A phenylalanine, set among alanines and a leucine on a helix with acidic residues at either end, marks the site studied on the target, a VOC domain-containing protein. The binder was a three-helix minibinder of 68 residues. All structures and binding effects described here were predicted by computation, and none was measured.

Target sequence: MPELQRFHLAMPVHDLAAARAFYGELLGCPEGRSADHWVDFDLFGHQFVAHLDTNHPGPAGLTNEVDGDAVPVPHFGVLLTPDAWAELAERLTAAGTSFVIEPHTRFVGEVGEQSTMFLHDPSGNALEFKAFADDAQVFAH

Starting binder sequence: MSRLLKIVLKLAELAAKDPKNPEQYYVLARVVLRRYMRENPTPESRRKLAEFRAEYRAFKREYRARKQ

Co-folded model of the target and the binder:
């Protein structure tokens, strides 16, 4: 089975300790290399870099919308297996996470059944974690 | 000082500086303290976690009162 190529992403953060708490401890993503102004994380097998921006204004408040139906753009994240998604959703809910879009499943019992959740990191970057009940549906028409 | 405790202290500082939305930092601090306590099962670690839980409960009462 060919190994999936690793995705690489770097995003600005307002504080590296907050990023470590969120990505490292809350999400459970091991650290890689680091320096005074950045930290690498193993984001479910992909390389994510939290880059400190000392001029970062900090996170947007909860009252800055996403429209009730709107998905925040940009966002990034990982397509997880159903079991990994469920485990993460339970972990985040138990921690008291404030979601942008709460964990839920769409198209239940249908071919395209998928689960999703959206949250912000401490710097206001939007993340989505999604899972398809059937992995064959990831690129389906 | 432990790296985990340095993170907790920084989160507390960030919470104090962001009066609009400090809850996210309390959530993260509790997660980090739980890991610290698992790695350092001492009476001091247990007391620090209890203190943080008390602060978080006080914050939630104040926050709920403001939302009325």
């Amino acid at each position: 089975m060919p190994e999936l190529q690793r995705f690489h992403l770097a995003m600005p953060v307002h504080d590296l300790a907050a990023a470590r708490a969120f990505y490292g401890e809350l999400l459970g993503c091991p650290e890689g290399r680091s320096a005074d102004h950045w930290v690498d994380f193993d984001l479910f097998g992909h390389q994510f870099v939290a880059h400190l921006d000392t001029n970062h204004p900090g996170p947007a408040g909860l009252t800055n919308e996403v429209d009730g139906d709107a998905v925040p753009v940009p966002h990034f994240g990982v397509l997880l297996t159903p079991d990994a998604w469920a485990e993460l959703a339970e972990r985040l809910t138990a921690a008291g996470t404030s979601f942008v879009i709460e964990p839920h499943t769409r198209f239940v019992g249908e071919v395209g059944e998928q689960s999703t959740m959206f949250l912000h990191d401490p710097s206001g970057n939007a993340l989505e974690f999604k899972a398809f009940a059937d992995d064959a549906q990831v690129f389906a028409h | 000082m432990s790296r985990l405790l340095k993170i907790v202290l920084k989160l507390a500082e960030l919470a104090a500086k962001d009066p609009k939305n400090p809850e996210q930092y309390y959530v993260l601090a509790r997660v980090v303290l739980r890991r610290y306590m698992r790695e350092n099962p001492t009476p001091e670690s247990r007391r620090k976690l209890a203190e943080f839980r008390a602060e978080y409960r006080a914050f939630k009462r104040e926050y709920r009162a403001r939302k009325q």

The binder's first two helices lay across the target helix bearing Phe22 and reached the neighbouring loops. Each mutant was built on the baseline, the best design up to that point, and compared with it. Swaps always refer to the binder, and the residues they touch belong to the target.

Mutant 1 combined K10H, Q24M and Y63M. In helix 1, Lys10 had formed a salt bridge with target Asp15 and rested against Ala17. Gln24 in helix 2 had grazed Pro59, Asp121 and Pro122, while Tyr63 in helix 3 had no stable partner. The set was predicted to be tolerated, and the baseline stayed. His10 hydrogen-bonded to Asp15 and Met24 settled against Pro122, possibly offsetting the lost salt bridge and some lost helix 1 packing.

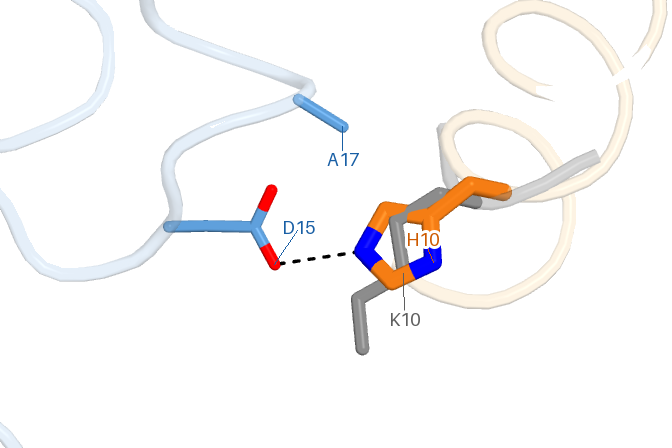
K10H beside target Asp15 and Ala17, with the old side chain in gray, the new one in orange and target residues in blue. The close-ups each come from a single predicted structure, whose polar contacts are dashed; the text follows the consensus of the predictions, so the two can differ.

Mutant 2 carried K10N, Q24N and R35H, replacing the Lys10 that paired with target Asp15, the lightly engaged Gln24, and Arg35 of helix 2, which bridged to target Glu25. The prediction was severely damaging. No reliable binding arrangement emerged, plausibly because the positive partners of both acidic residues were removed together.

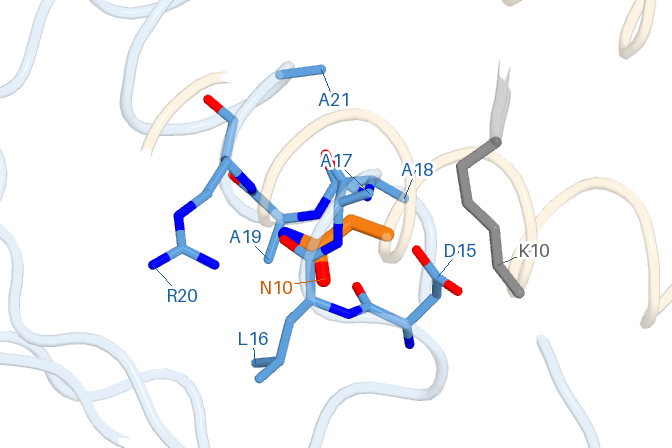
K10N laid onto the baseline pose, near target Asp15, Ala17 and Ala18.

In mutant 3, L14N replaced a helix 1 leucine lying against target Asp15, and Y25K a helix 2 tyrosine hydrogen-bonded to target His14. This pair was predicted to be highly damaging. The binder could not be placed with confidence, which suggests that this edge needs nonpolar bulk, the tyrosine's bond, or both.

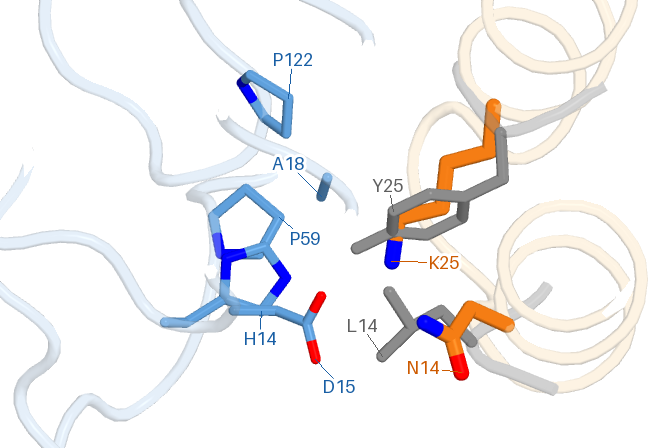
Y25K and L14N laid onto the baseline pose, near target His14, Asp15 and Ala18.

Mutant 4 paired L14H, at the same Asp15 contact, with V27W, where a helix 2 valine had touched target Gly96. Together they were predicted to be damaging. His14 hydrogen-bonded to Asp15, and Trp27 spread over Leu26, Ala95, Gly96 and Thr97, bonding to the Ala95 backbone. Helix 1 contacts rearranged, however, so the bulkier ring may have disturbed the fit despite the contacts it added.

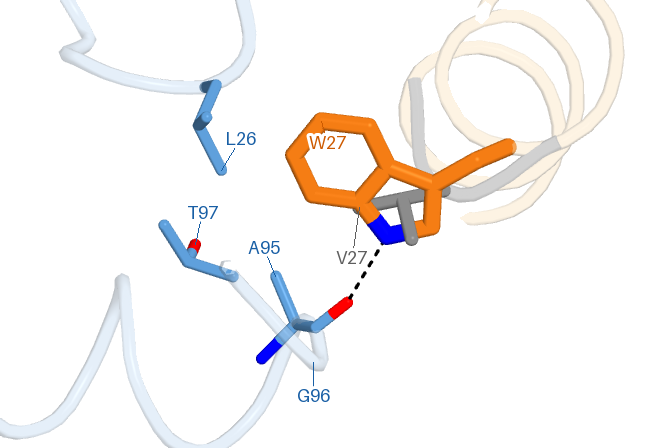
V27W with target Leu26, Ala95, Gly96 and Thr97.

Mutant 5 repeated K10H and Q24M, facing target Asp15 and Pro122, and added V31A, shortening a helix 2 valine that lay on target Glu25 and Leu26. The predicted effect was damaging. His10 and Met24 behaved as in mutant 1, but Ala31 retained only Leu26, and binder Ile7 left target Ala17 and Arg20. Thinner packing on both helices was a likely cause.

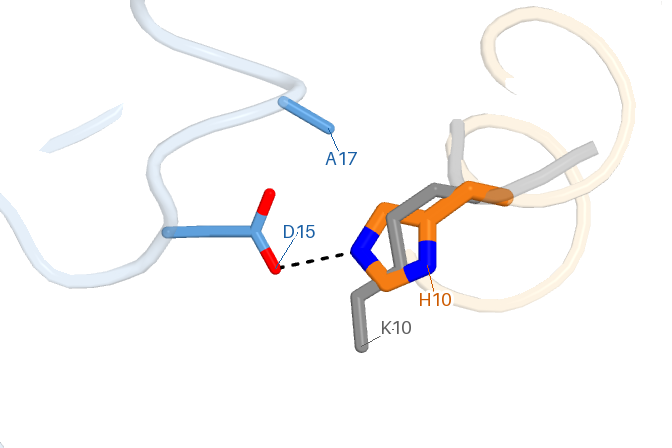
K10H with target Asp15 and Ala17.

R3I, Y25F and R30L made up mutant 6. Arg3 in helix 1 had formed a salt bridge with target Glu31, close to the like-charged Arg20. Tyr25 had bonded to target His14, and Arg30 in helix 2 to the Ala95 backbone. The combination was predicted to be severely damaging. The binder shifted, leaving Ile3 and Phe25 without steady partners and Leu30 against Thr105. None of the new side chains can hydrogen-bond, so the polar links that set the orientation were probably missed.

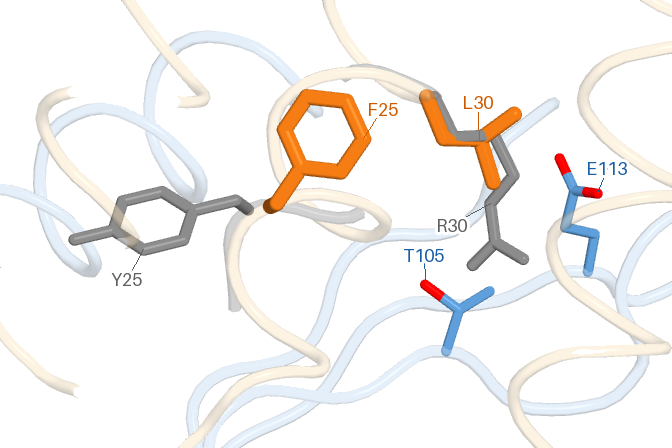
Y25F and R30L, with the old binder laid onto the new pose and target Thr105 and Glu113 drawn.

Mutant 7 introduced R3N, L4N and V27D. Arg3 had paired with target Glu31, its neighbour Leu4 had brushed Glu25, and Val27 had covered Gly96. Here the prediction was strongly damaging. Asn4 still brushed Glu25, but Asn3 and Asp27 held no lasting contact. Losing the salt bridge and placing a carboxylate near backbone carbonyls could each have contributed.

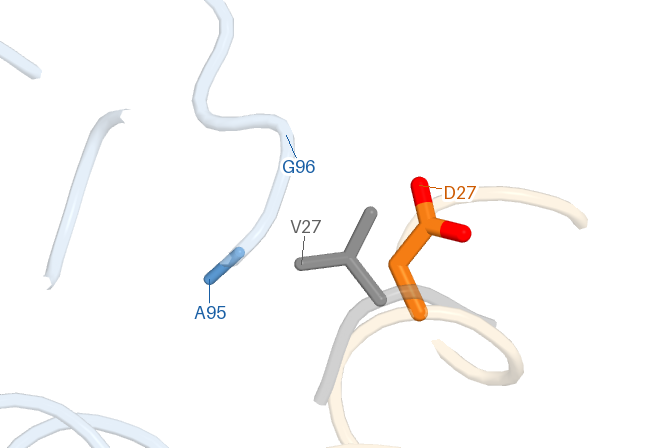
V27D near target Ala95 and Gly96.

Mutant 8 carried E23N in helix 2 and E55R in helix 3, where neither glutamate had a steady target contact. These swaps were predicted to be tolerated, leaving the baseline unchanged. The new residues also stayed clear of the target, which probably explains the neutral result.

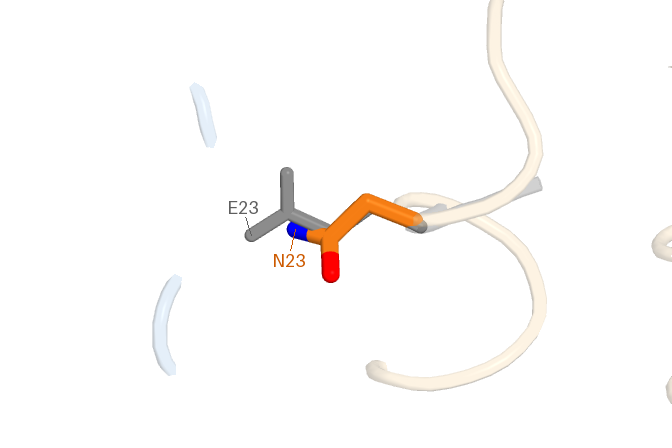
E23N, with no target residue close enough to be drawn.

Mutant 9 combined V8A, Q24M and R53E. Val8 in helix 1 and Arg53 in helix 3 had no regular partners, and Gln24 only skimmed target Pro59, Asp121 and Pro122. The trio was predicted to be advantageous and became the baseline. Met24 lay against Phe22 and Pro122, rings well suited to a flexible, nonpolar side chain, while Ala8 and Glu53 stayed off the target. Reaching Phe22, which Met24 had not done in mutants 1 and 5, may have mattered, although no swap was isolated.

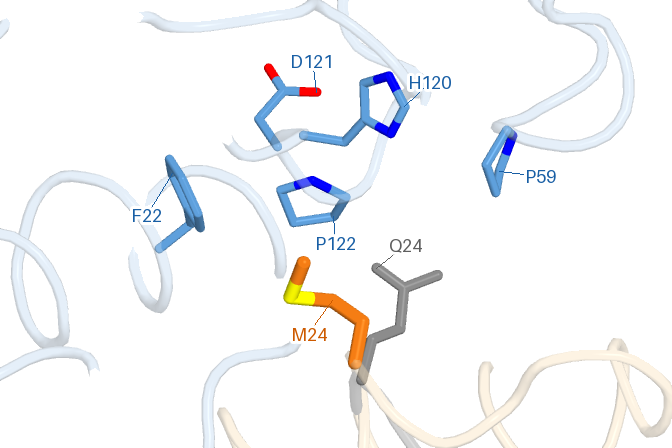
Q24M with target Phe22, Pro59, Asp121 and Pro122.

Mutant 10 applied K10R, L28V and V31Y to this baseline. Lys10 had bridged to target Asp15, Leu28 in helix 2 had nestled among Ala21, Phe22 and Leu26, and Val31 had touched Glu25 and Leu26. The changes were predicted to be very damaging. Arg10 kept the bridge, Val28 kept the leucine's neighbours and Tyr31 extended to Arg91, but binder Ile7 moved from Ala17 and Arg20 to Ala21. A smaller central residue beside a larger one may have tilted the binder.

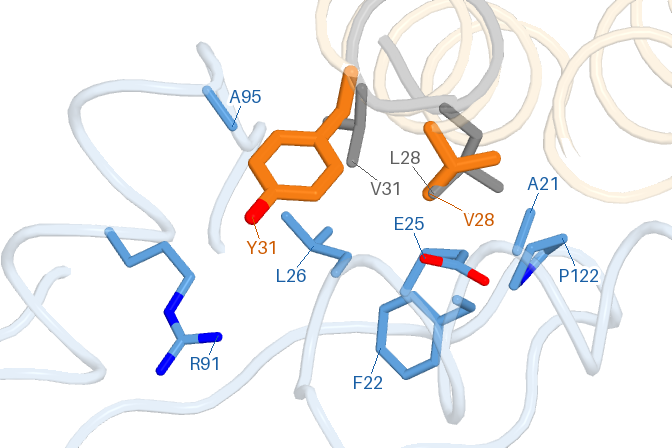
L28V and V31Y with target Ala21, Phe22, Glu25, Leu26 and Arg91.

Mutant 11 joined E23N, at a glutamate now just reaching target Gly96 and Ser98, with V31A, over Glu25 and Leu26. The pair was predicted to be tolerated and was not carried forward. Asn23 hydrogen-bonded to Ser98 and the Gly96 backbone, whereas Ala31 lost Leu26 and binder Arg30 released Ala95. Gains and losses seemingly balanced.

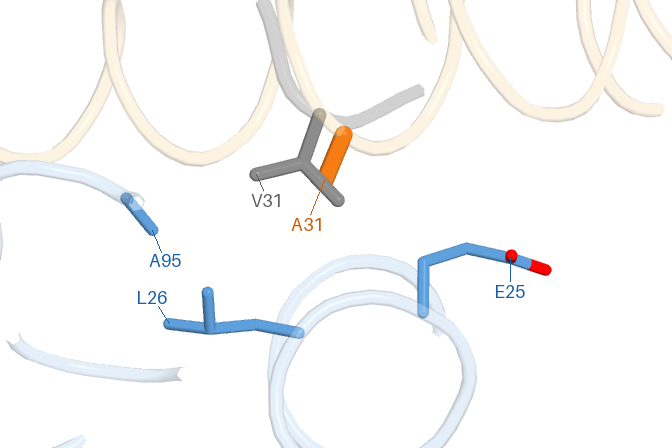
V31A with target Glu25, Leu26 and Ala95.

In mutant 12, R3L removed the partner of target Glu31, L11W enlarged a helix 1 leucine resting on target Ala18 and Ala21, and D18Q altered a loop residue that grazed Pro59. A severely damaging effect was predicted, with no dependable pose. Tryptophan may be too large where the helices approach closely over alanines, though the lost salt bridge could also be responsible.

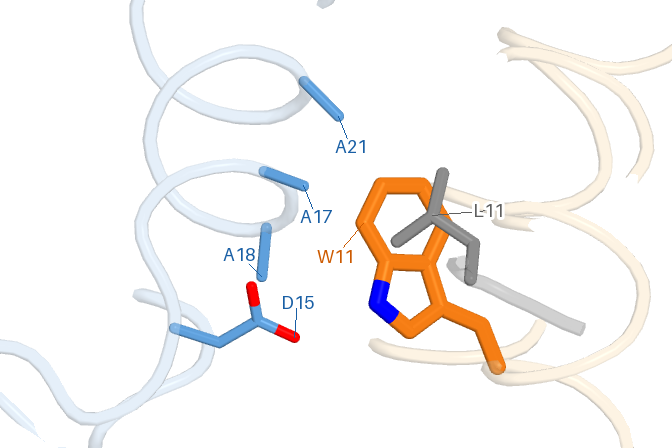
L11W with target Asp15, Ala17, Ala18 and Ala21.

Mutant 13 brought together L14H, against target Asp15, and L28W, in the patch formed by Ala21, Phe22 and Leu26. It was predicted to be highly damaging, and no convincing complex formed. Because His14 had allowed a pose in mutant 4, crowding by Trp28 seemed the likelier cause.

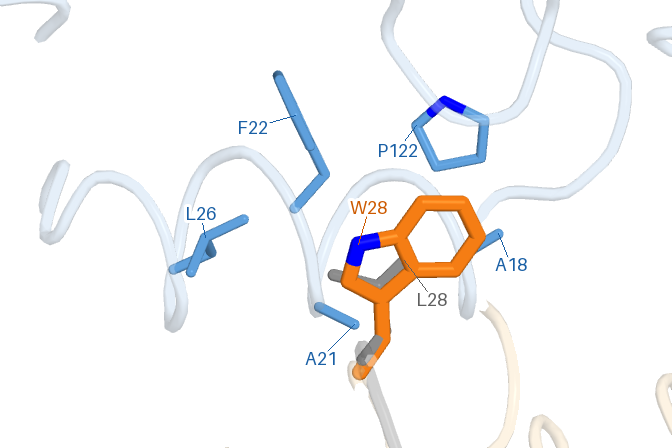
L28W with target Ala21, Phe22, Leu26 and Pro122.

Mutant 14 comprised I7F, L14I and E23R. Ile7 in helix 1 had lain on target Ala17 and Arg20, Leu14 on Asp15, and Glu23 at the fringe of Gly96 and Ser98. These swaps were predicted to be strongly damaging. The binder's position became uncertain, so contacts offered no explanation, although the altered shapes may have spoiled the seating of helix 1.

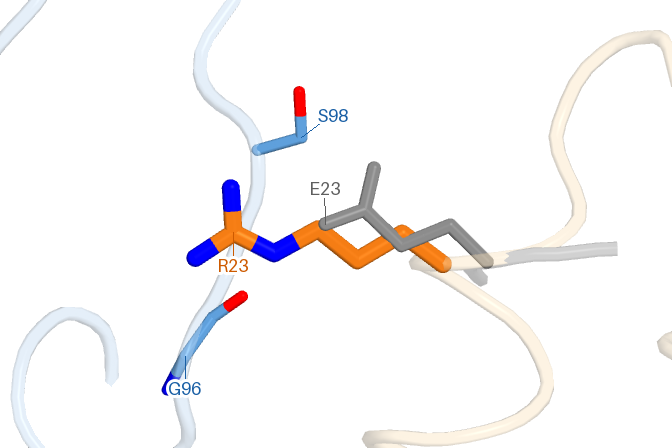
E23R laid onto the baseline pose, near target Gly96 and Ser98.

L4M, K10Q and L28F formed mutant 15. Leu4 by now rested on target Glu25, Lys10 paired with Asp15, and Leu28 sat against Ala21, Phe22 and Leu26. The outcome was predicted to be severely damaging, without a trustworthy pose. Glutamine cannot form the salt bridge, and a rigid ring may not fit the space that leucine occupied.

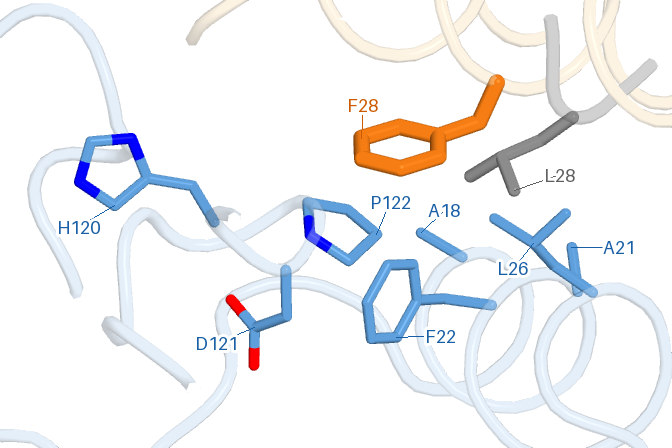
L28F with target Ala21, Phe22, Leu26 and Pro122.

Mutant 16 contained I7M, over target Ala17 and Arg20, E23L, near Gly96 and Ser98, and L28G, at the Phe22 patch. It was predicted to be very damaging, and no clear binding mode was found. Glycine would leave the patch uncovered and tends to destabilize helices, making it a plausible main cause.

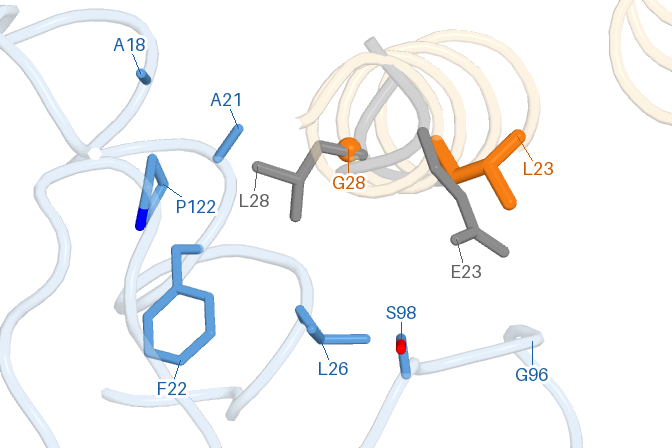
L28G and E23L laid onto the baseline pose, near target Phe22, Leu26, Gly96 and Ser98.

Mutant 17 paired E23N, at the edge of target Gly96 and Ser98, with A29E, at a helix 2 alanine lacking steady contact. The pair was predicted to be advantageous and was adopted as the baseline. Asn23 bonded to Ser98 and the Gly96 backbone, while Glu29 stayed off the target. Binder Arg30 released Ala95, but helix 3 engaged: Tyr56 bonded to the Ala95 backbone, Lys60 to the Gly96 backbone and Tyr63 to Ser98. This network probably contributed, but since E23N had appeared in neutral mutants, it could not be credited alone.

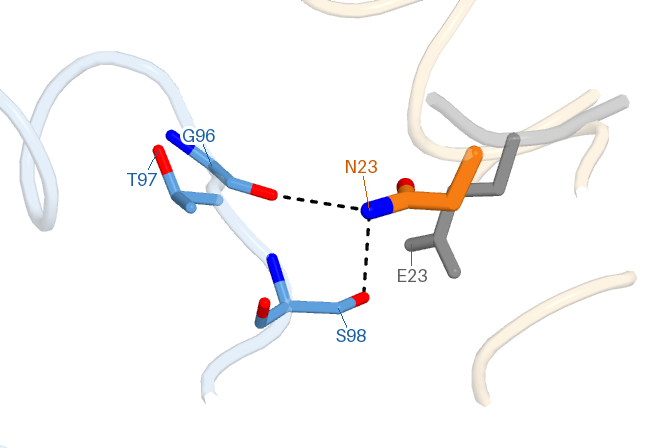
E23N with target Gly96, Thr97 and Ser98.

Mutant 18 made the swaps K10H, at the salt bridge to target Asp15, and V31A, at the contact with Glu25 and Leu26. They were predicted to be damaging. His10 hydrogen-bonded to Asp15, Ala31 scarcely reached its neighbours, and binder Met24 lost Phe22. Each swap had been tolerated in another combination, but both mutants carrying the two together fared worse, suggesting that small losses accumulated.

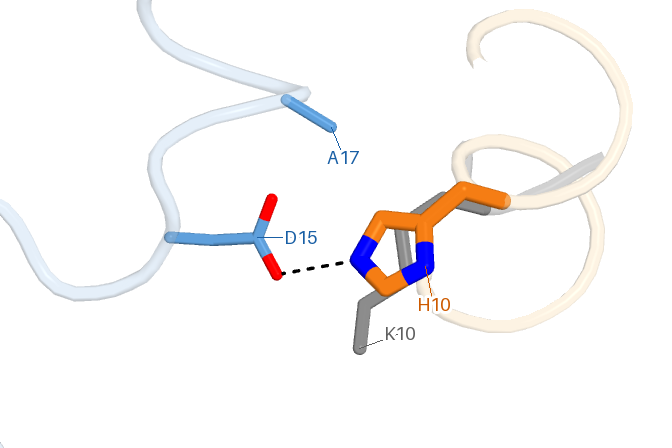
K10H alongside target Asp15 and Ala17.

The best design overall was mutant 17, carrying V8A, E23N, Q24M, A29E and R53E. It was predicted to improve on the start, with a confidently modelled interface.

Final binder sequence: MSRLLKIALKLAELAAKDPKNPNMYYVLERVVLRRYMRENPTPESRRKLAEFEAEYRAFKREYRARKQ

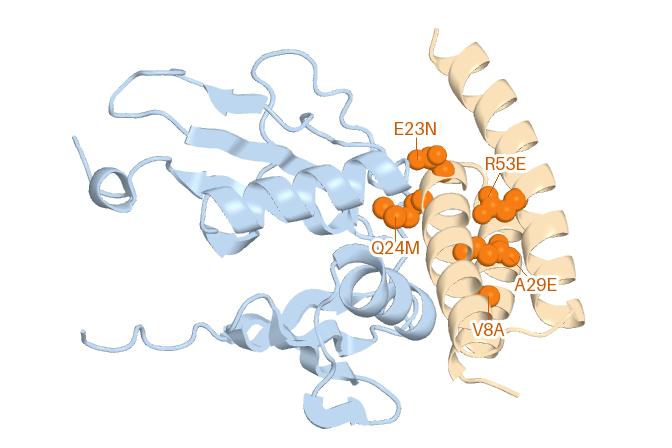
The final complex, with the target in pale blue, the binder in pale orange and side chains that differ from the start as orange spheres.

For this target, the predictions favored medium-sized nonpolar side chains at the centre: binder Leu28 on target Ala21, Phe22 and Leu26, and Met24 on Phe22 and Pro122, flanked by Ile7, Leu11, Leu14, Val27, Val31 and Val32. Around them, they favored positive charges at binder positions 3, 10 and 35, facing target Glu31, Asp15 and Glu25, and a tyrosine at position 25 for target His14. The target's Ala95 to Ser98 stretch suited hydrogen-bonding side chains, supplied by binder Asn23, Tyr56, Lys60 and Tyr63. The predictions disfavored aromatic residues at binder positions 7, 11, 27, 28 and 31, shrinking Leu28, an acid at position 27, and stripping away the salt bridges. Because swaps always came in groups, these preferences remain inferences about individual positions.